# Side-chain replacements in an antibody Fv against a bacterial glutaredoxin

Target, a bacterial glutaredoxin (residues unprefixed): MNVTLYKSSLCPRCHLARKYLEQLKADQPDLEIEYVDILVSPRRTLSDGVRMIPAIKSGQDILSGIFLDKKTLAAFLDKIRQNSTR

Starting Fv (chains prefixed H: and L:, each numbered sequentially): VH: EVQLQQSGPDLVKPGASVKISCKTSGYSFLFSIIHWVKQSHGKSLEWIGGIDAYDDITSYNQKFKDKATMTVDKSSSTGYMELRSLTSEDSAVYYCTRLTLIFSEGENPFYWGQGTLVTVSS VL: DIQMTQTTSSLSASLGDRVTITCSASQGISKFLNWYQQKPDGTVKLLIYYASNLASGVPSRFSGSGSGTDYSLTISNLEPEDIATYYCQQLGNVPLTFGGGTKLEIK

Folding the sequences together gives this model.
Amino acid sequence: MNVTLYKSSLCPRCHLARKYLEQLKADQPDLEIEYVDILVSPRRTLSDGVRMIPAIKSGQDILSGIFLDKKTLAAFLDKIRQNSTR
Amino acid sequence: EVQLQQSGPDLVKPGASVKISCKTSGYSFLFSIIHWVKQSHGKSLEWIGGIDAYDDITSYNQKFKDKATMTVDKSSSTGYMELRSLTSEDSAVYYCTRLTLIFSEGENPFYWGQGTLVTVSS
Amino acid sequence: DIQMTQTTSSLSASLGDRVTITCSASQGISKFLNWYQQKPDGTVKLLIYYASNLASGVPSRFSGSGSGTDYSLTISNLEPEDIATYYCQQLGNVPLTFGGGTKLEIK
């Protein structure tokens, strides 16, 4: 299962989202995380449909918000896993 | 459109305080990191610190930790920086800058206010 | 703290010239470097972010390059409106530090 986290090094909320996502990865050995910094790859961020950070994307599913807590991230990963069994 | 409008110039006495405002336009304030920058005459730009407009988390340059206090007012989409115990060394132009966490075509990740001149005179 | 050095504080050039302004960091900053233009009236604008990304609305005659500790800003065809002071800033580590600036003047 592949996910991409969109973030910025100057964004405290993005650091928290990264921390939570890495904690969830510890229990999910098949989870692969890619990190995209909006200052490094601005065109990719826009072409991926991302309009705010922090954001997480898998396939066509995008989750974004002012703050992404661990429960919200876990629910998103569960949704993606359910969709992939089809 | 995103605009940063700073308060006008201040002439203040030594020992006083000044509070500089930085008003952003529009709905994007909660998706902003507001930074403050000092420019002294004949010197380079110095980063004072930054504040997350959503949760008020701050990061200060240690040089300014005892001089500056950054705050935000979410209801007016305005950031503030208060400078206390003013001396002639605090005479400078102060800029607010904004890192946006909302990303649109045609917008830049960093915007600058017009600057606020603070003059400390006896 | 990461020290940023712009060794040339003032640079004179003629209209139409190719101008290069340099900026060095005291340690690697992994391309987390911005270039800003400050006009004589004090107005500051972003030119380049992440060493080489051209900001929206900035003329294509501006370009940035570099990696590690050494970075440069190039103006390929100097125009009258390019008369300004140019600053680099590192964003790789707090405190976020600026170079001393390079003032660009007409010969």

The structures and binding outcomes here are all predictions, with no experimental measurement behind them.

## H:L101R, L:F32W and L:Y49F

H:L101 in CDR-H3 rests against C11 and I53, and its backbone hydrogen-bonds to that of I53. L:F32 in CDR-L1 touches V40, and framework residue L:Y49 touches L39 and P42. Together, H:L101R, L:F32W and L:Y49F are a predicted loss for binding, so the starting design remains the parent sequence. The mutant cannot be placed reliably on the target. Arginine may suit the nonpolar patch poorly, but any of the replacements could be responsible.

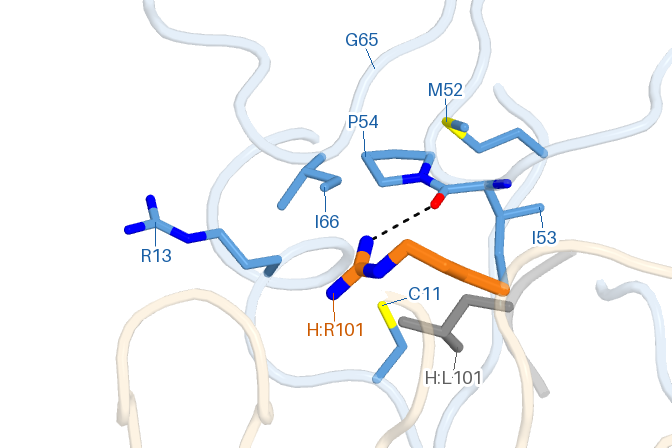
H:L101R near C11 and I53, with the old side chain gray, the new one orange and target residues blue. Dashes in these pictures mark polar contacts in a single prediction; a bond that most other predictions lack is treated as absent in the text.

## L:L91I

L:L91 in CDR-L3 contacts the target's L10. Set against the parent sequence, the L:L91I mutant has superior predicted binding and is carried forward. Isoleucine touches the same residue, so the contacts do not explain the gain; its branch nearer the backbone may simply fit better.

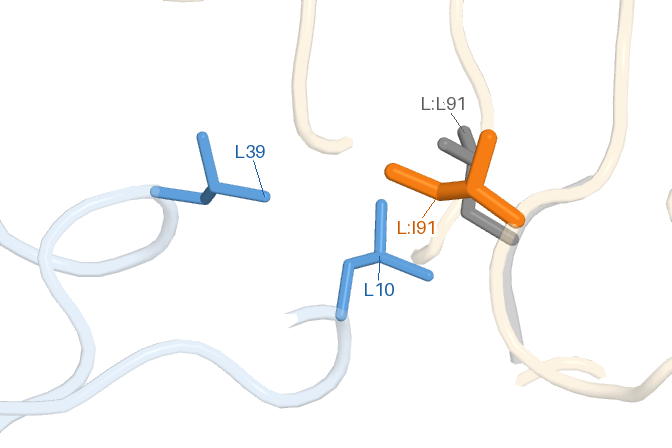
L:L91I beside target residues L10 and L39.

## H:D52R

H:D52 in CDR-H2 forms a salt bridge with R13. Modelled binding after H:D52R is far weaker, and the aspartate stays. No dependable complex emerges, but the likely cause is that reversing the charge turns attraction to R13 into repulsion.

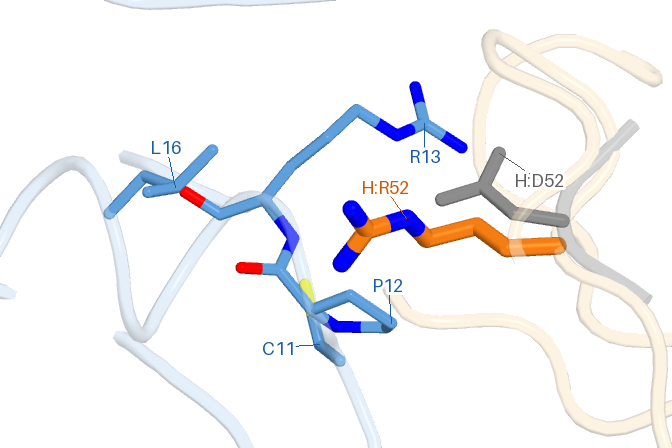
H:D52R overlaid on the parent's pose, near P12 and R13.

## L:I91G

The recently adopted L:I91 lies against L10. L:I91G is a large computed loss for binding and is discarded. The mutant's position is uncertain, though glycine presumably leaves L10 uncovered and may also loosen the loop.

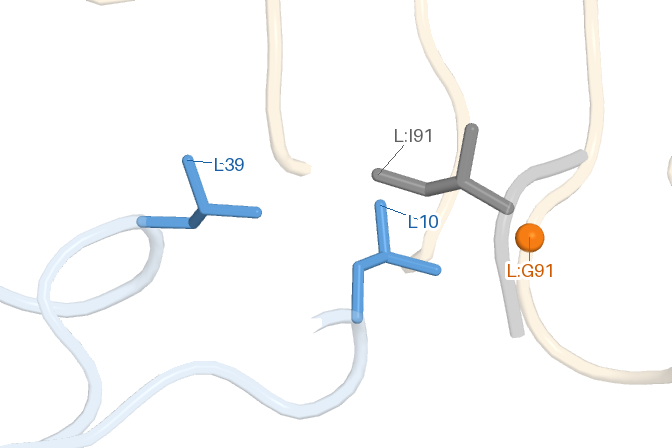
L:I91G overlaid on the parent's pose, with L10 and L39.

## H:L30M, H:L99S and H:I102F

H:L30 in CDR-H1 hydrogen-bonds to R13 through its backbone. In CDR-H3, H:L99 contacts L10, while H:I102 only grazes R51 and M52. The mutant carrying H:L30M, H:L99S and H:I102F is far inferior in predicted binding, and the parent sequence stands. There is no trustworthy structure to inspect. Serine plausibly gives up hydrophobic contact with L10, but its effect is not isolated.

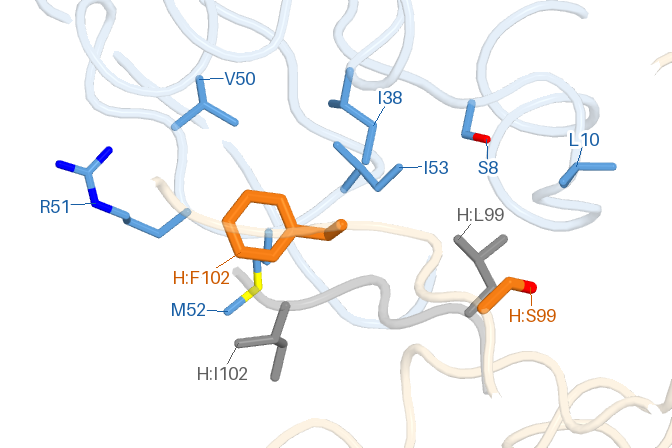
H:I102F and H:L99S on the parent's pose, with L10, R51 and M52.

## H:Y54F, H:F103P and L:I91G

H:Y54 in CDR-H2 touches R13, I66 and F67, and L:I91 touches L10. H:F103 in CDR-H3 nestles among I38, T45, L46 and V50 through I53, pairing its backbone with that of R51. Binding after H:Y54F, H:F103P and L:I91G is expected to be much weaker, and none is kept. No clear pose results. L:I91G is already damaging alone, and proline, lacking an amide hydrogen, could also disrupt the backbone pairing.

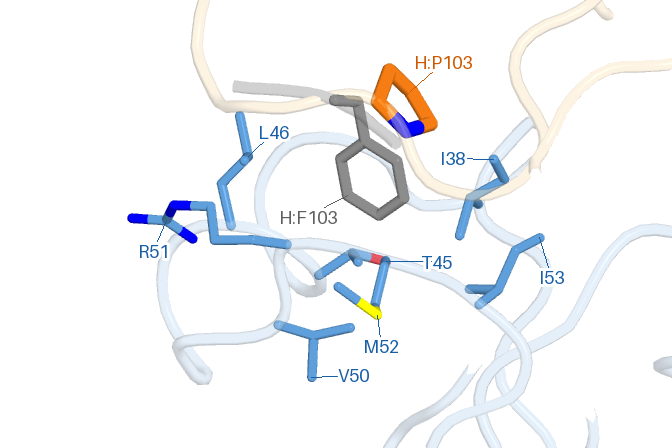
H:F103P on the parent's pose, among I38, T45, L46 and R51.

## H:L101G

H:L101 covers C11 and I53 and pairs with the I53 backbone. H:L101G is a heavy predicted loss for binding, so leucine is retained. The complex is poorly defined. Glycine can still form backbone hydrogen bonds, which suggests that leucine's nonpolar fit, or its restraint on the loop, is what goes missing.

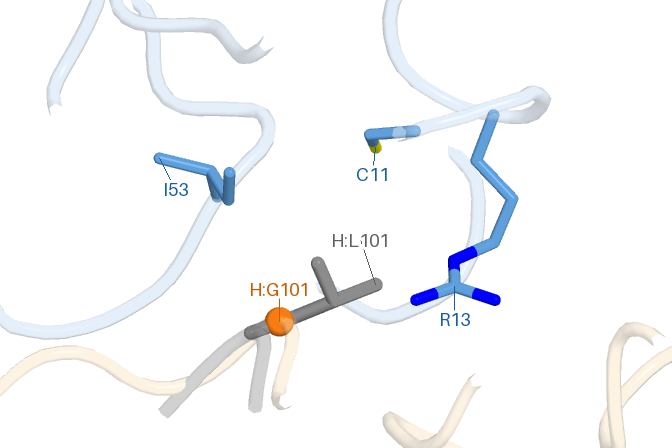
H:L101G beside C11, R13 and I53.

## H:L30P, H:L101Y and L:Y49N

The H:L30 backbone bonds to R13, H:L101 meets C11 and I53, and L:Y49 meets L39 and P42. Compared with the parent sequence, the mutant with H:L30P, H:L101Y and L:Y49N shows greatly inferior computed binding and is dropped. Without a reliable pose, the cause stays open: proline may distort CDR-H1, tyrosine may crowd C11, and asparagine offers little nonpolar surface.

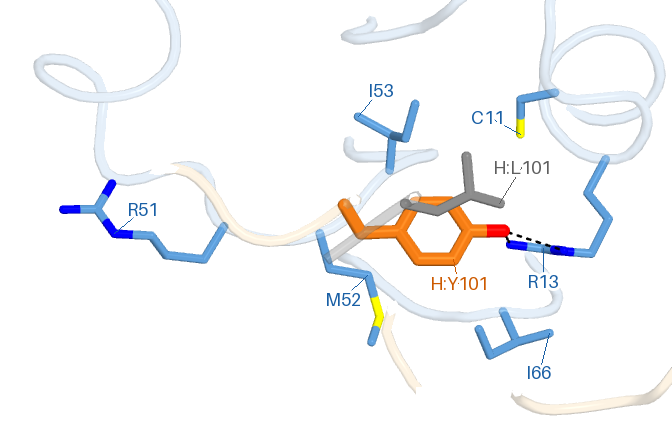
H:L101Y near C11, M52 and I53.

## H:F31V, H:D52G and L:Y50R

H:F31 in CDR-H1 contacts M52 and I66, H:D52 pairs with R13, and L:Y50 in CDR-L2 lies over L39 and V40. Predicted binding after H:F31V, H:D52G and L:Y50R is far weaker, leaving the parent sequence unchanged. The new contacts cannot be assigned. Glycine cannot form the salt bridge and arginine brings charge to a hydrophobic surface, so both may contribute.

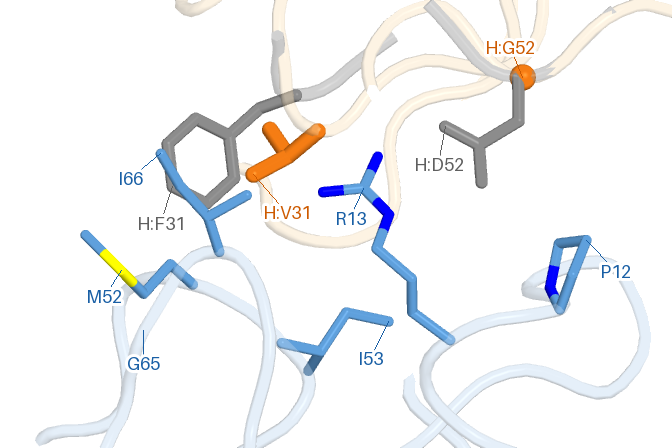
H:F31V and H:D52G on the parent's pose, with R13, M52 and I66.

## H:L99E

H:L99 sits against L10. H:L99E is a major loss for modelled binding and is not adopted. No convincing arrangement is found, probably because burying a carboxylate beside a leucine strips away its water without supplying a counter-charge.

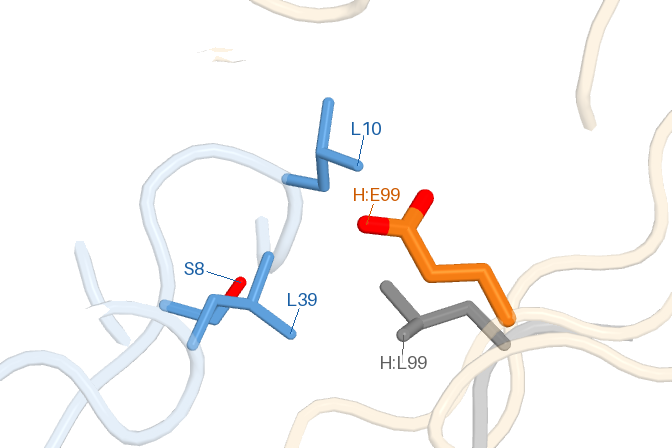
H:L99E on the parent's pose, near S8, L10 and L39.

## L:Y49S

L:Y49 leans on L39 and P42. Against the parent sequence, the L:Y49S mutant's predicted binding is inferior, so tyrosine stays. The pose is unresolved, but serine is probably too short to reach these residues. Even a framework position can matter to an interface.

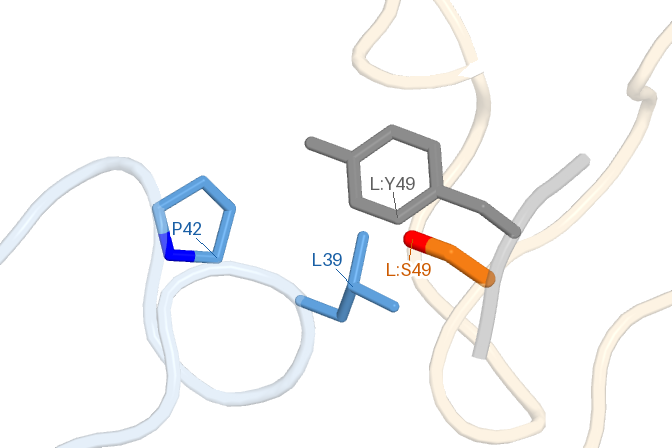
L:Y49S beside L39 and P42.

## H:I33V

H:I33 in CDR-H1 touches P12. Computed binding after H:I33V is weaker, and the replacement is set aside. Although the mutant has no well-defined placement, the result suggests that contact with P12 benefits from isoleucine's extra carbon.

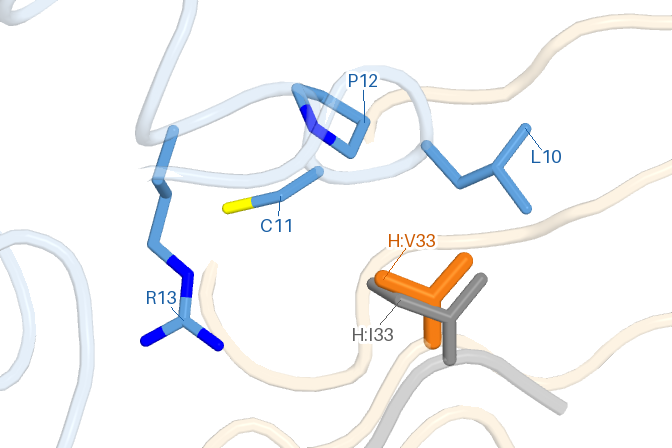
H:I33V near C11, P12 and R13.

## H:F103I

H:F103 occupies the site lined by I38, T45, L46 and V50 through I53. H:F103I is a large predicted gain for binding and enters the parent sequence. Isoleucine keeps the backbone hydrogen bond with R51 and every neighbor except V50. No added contact accounts for the gain; a compact aliphatic group may sit here with less strain than a ring.

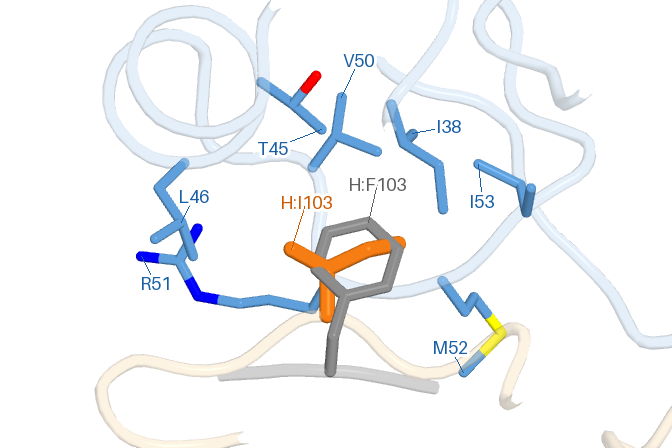
H:F103I among I38, T45, L46, R51 and I53.

## H:F31M, H:L99Y and H:P109F

H:F31 touches M52 and I66, H:L99 touches L10, and H:P109 in CDR-H3 touches L39. The mutant combining H:F31M, H:L99Y and H:P109F proves superior in modelled binding and becomes the parent sequence.

H:M31 keeps the same partners. H:Y99 contacts S8, L10 and L39 and hydrogen-bonds to S8, while H:F109 reaches I38 as well as L39. Elsewhere, L:F32 now meets D37. Fuller aromatic coverage around L39 is a plausible explanation, though no single replacement can take the credit.

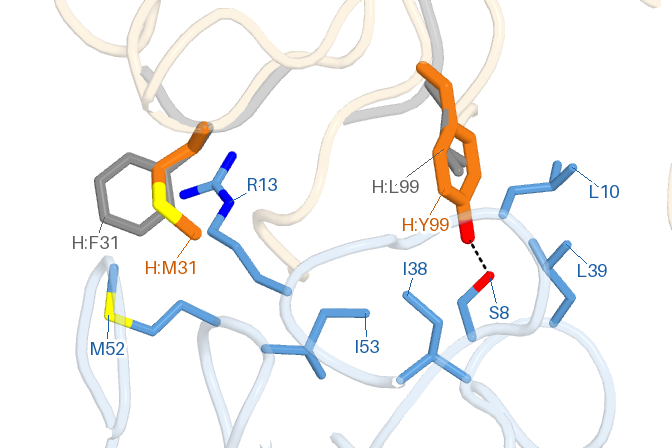
H:F31M and H:L99Y with S8, L10, L39 and M52.

## H:Y54D, H:Y99H and H:E105W

H:Y54 contacts R13, I66 and F67; H:Y99 spans S8, L10 and L39; and H:E105 in CDR-H3 just brushes L46. Binding after H:Y54D, H:Y99H and H:E105W is predicted to be weaker, so the parent sequence is kept.

H:D54 retains only I66, and H:H99 keeps the S8 hydrogen bond but loses L39. H:W105 settles against R43 and L46. Meanwhile H:L101 gains R13, H:F109 gains P42, and H:I103 loses T45. The new contacts apparently fail to repay the lost packing.

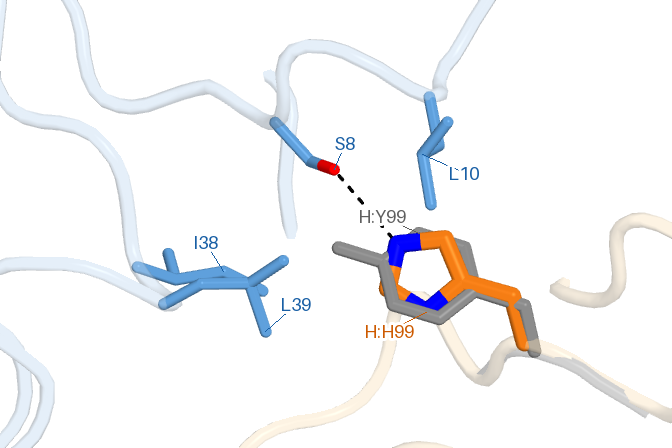
H:Y99H near S8, L10 and L39.

## H:D55S, H:Y99F and L:F32Y

H:D55 in CDR-H2 hardly reaches R13. H:Y99 bonds to S8 while covering L10 and L39, and L:F32 touches D37 and V40. Together, H:D55S, H:Y99F and L:F32Y are a computed gain for binding and are adopted.

H:S55 makes no lasting target contact. H:F99 gives up the hydrogen bond but keeps its packing, and L:Y32 hydrogen-bonds to D37 while still touching V40. H:D52 adds contact with P12 and a hydrogen bond to the R13 backbone, and H:I57 reaches L16. The new polar contacts may help, and the S8 bond seems dispensable, but the individual effects cannot be separated.

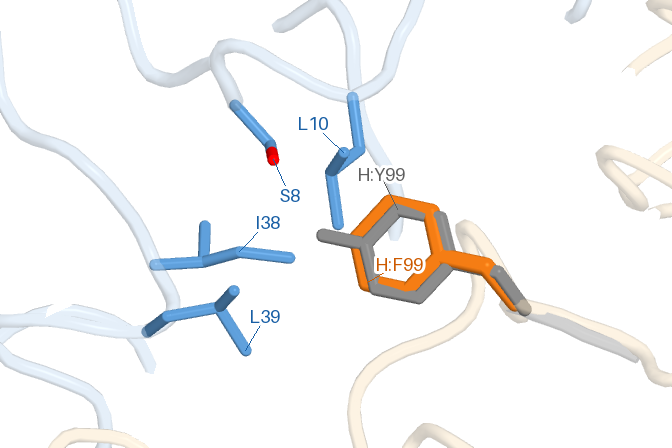
H:Y99F near S8, L10 and L39.

## The resulting Fv

The best design carries H:F31M, H:D55S, H:L99F, H:F103I, H:P109F, L:F32Y and L:L91I. Its interface is modelled with confidence, and its predicted binding is far stronger than that of the starting Fv.

Sequence: VH: EVQLQQSGPDLVKPGASVKISCKTSGYSFLMSIIHWVKQSHGKSLEWIGGIDAYSDITSYNQKFKDKATMTVDKSSSTGYMELRSLTSEDSAVYYCTRFTLIISEGENFFYWGQGTLVTVSS VL: DIQMTQTTSSLSASLGDRVTITCSASQGISKYLNWYQQKPDGTVKLLIYYASNLASGVPSRFSGSGSGTDYSLTISNLEPEDIATYYCQQIGNVPLTFGGGTKLEIK

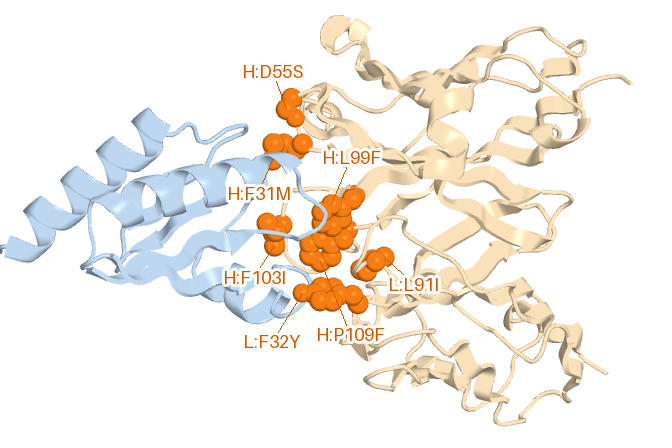
The whole final complex, with the target pale blue, the binder pale orange and side chains that differ from the start as orange spheres.

## What this glutaredoxin wants from a binder

The predictions favor a largely hydrophobic CDR-H3 whose backbone pairs with the target's R51 and I53. Medium-sized aliphatic side chains do best of those tried there: H:L101 over C11 and I53, and H:I103 among I38, T45 and L46.

Around L10, L39 and P42, they favor nonpolar and aromatic cover. Single replacements support L:I91 and L:Y49, whereas H:F99 and H:F109 are supported only in combinations. Near P12 and R13, they favor the full length of H:I33 and the negative charge of H:D52. A hydroxyl on L:Y32, facing D37, may be a useful addition.

The predictions disfavor a positive charge opposite R13, a negative charge beside L10, glycine in place of H:L101 or L:I91, and smaller side chains at H:I33 or L:Y49. Bulk alone is no guide, however: the largest predicted gain comes from exchanging a phenylalanine for the smaller isoleucine.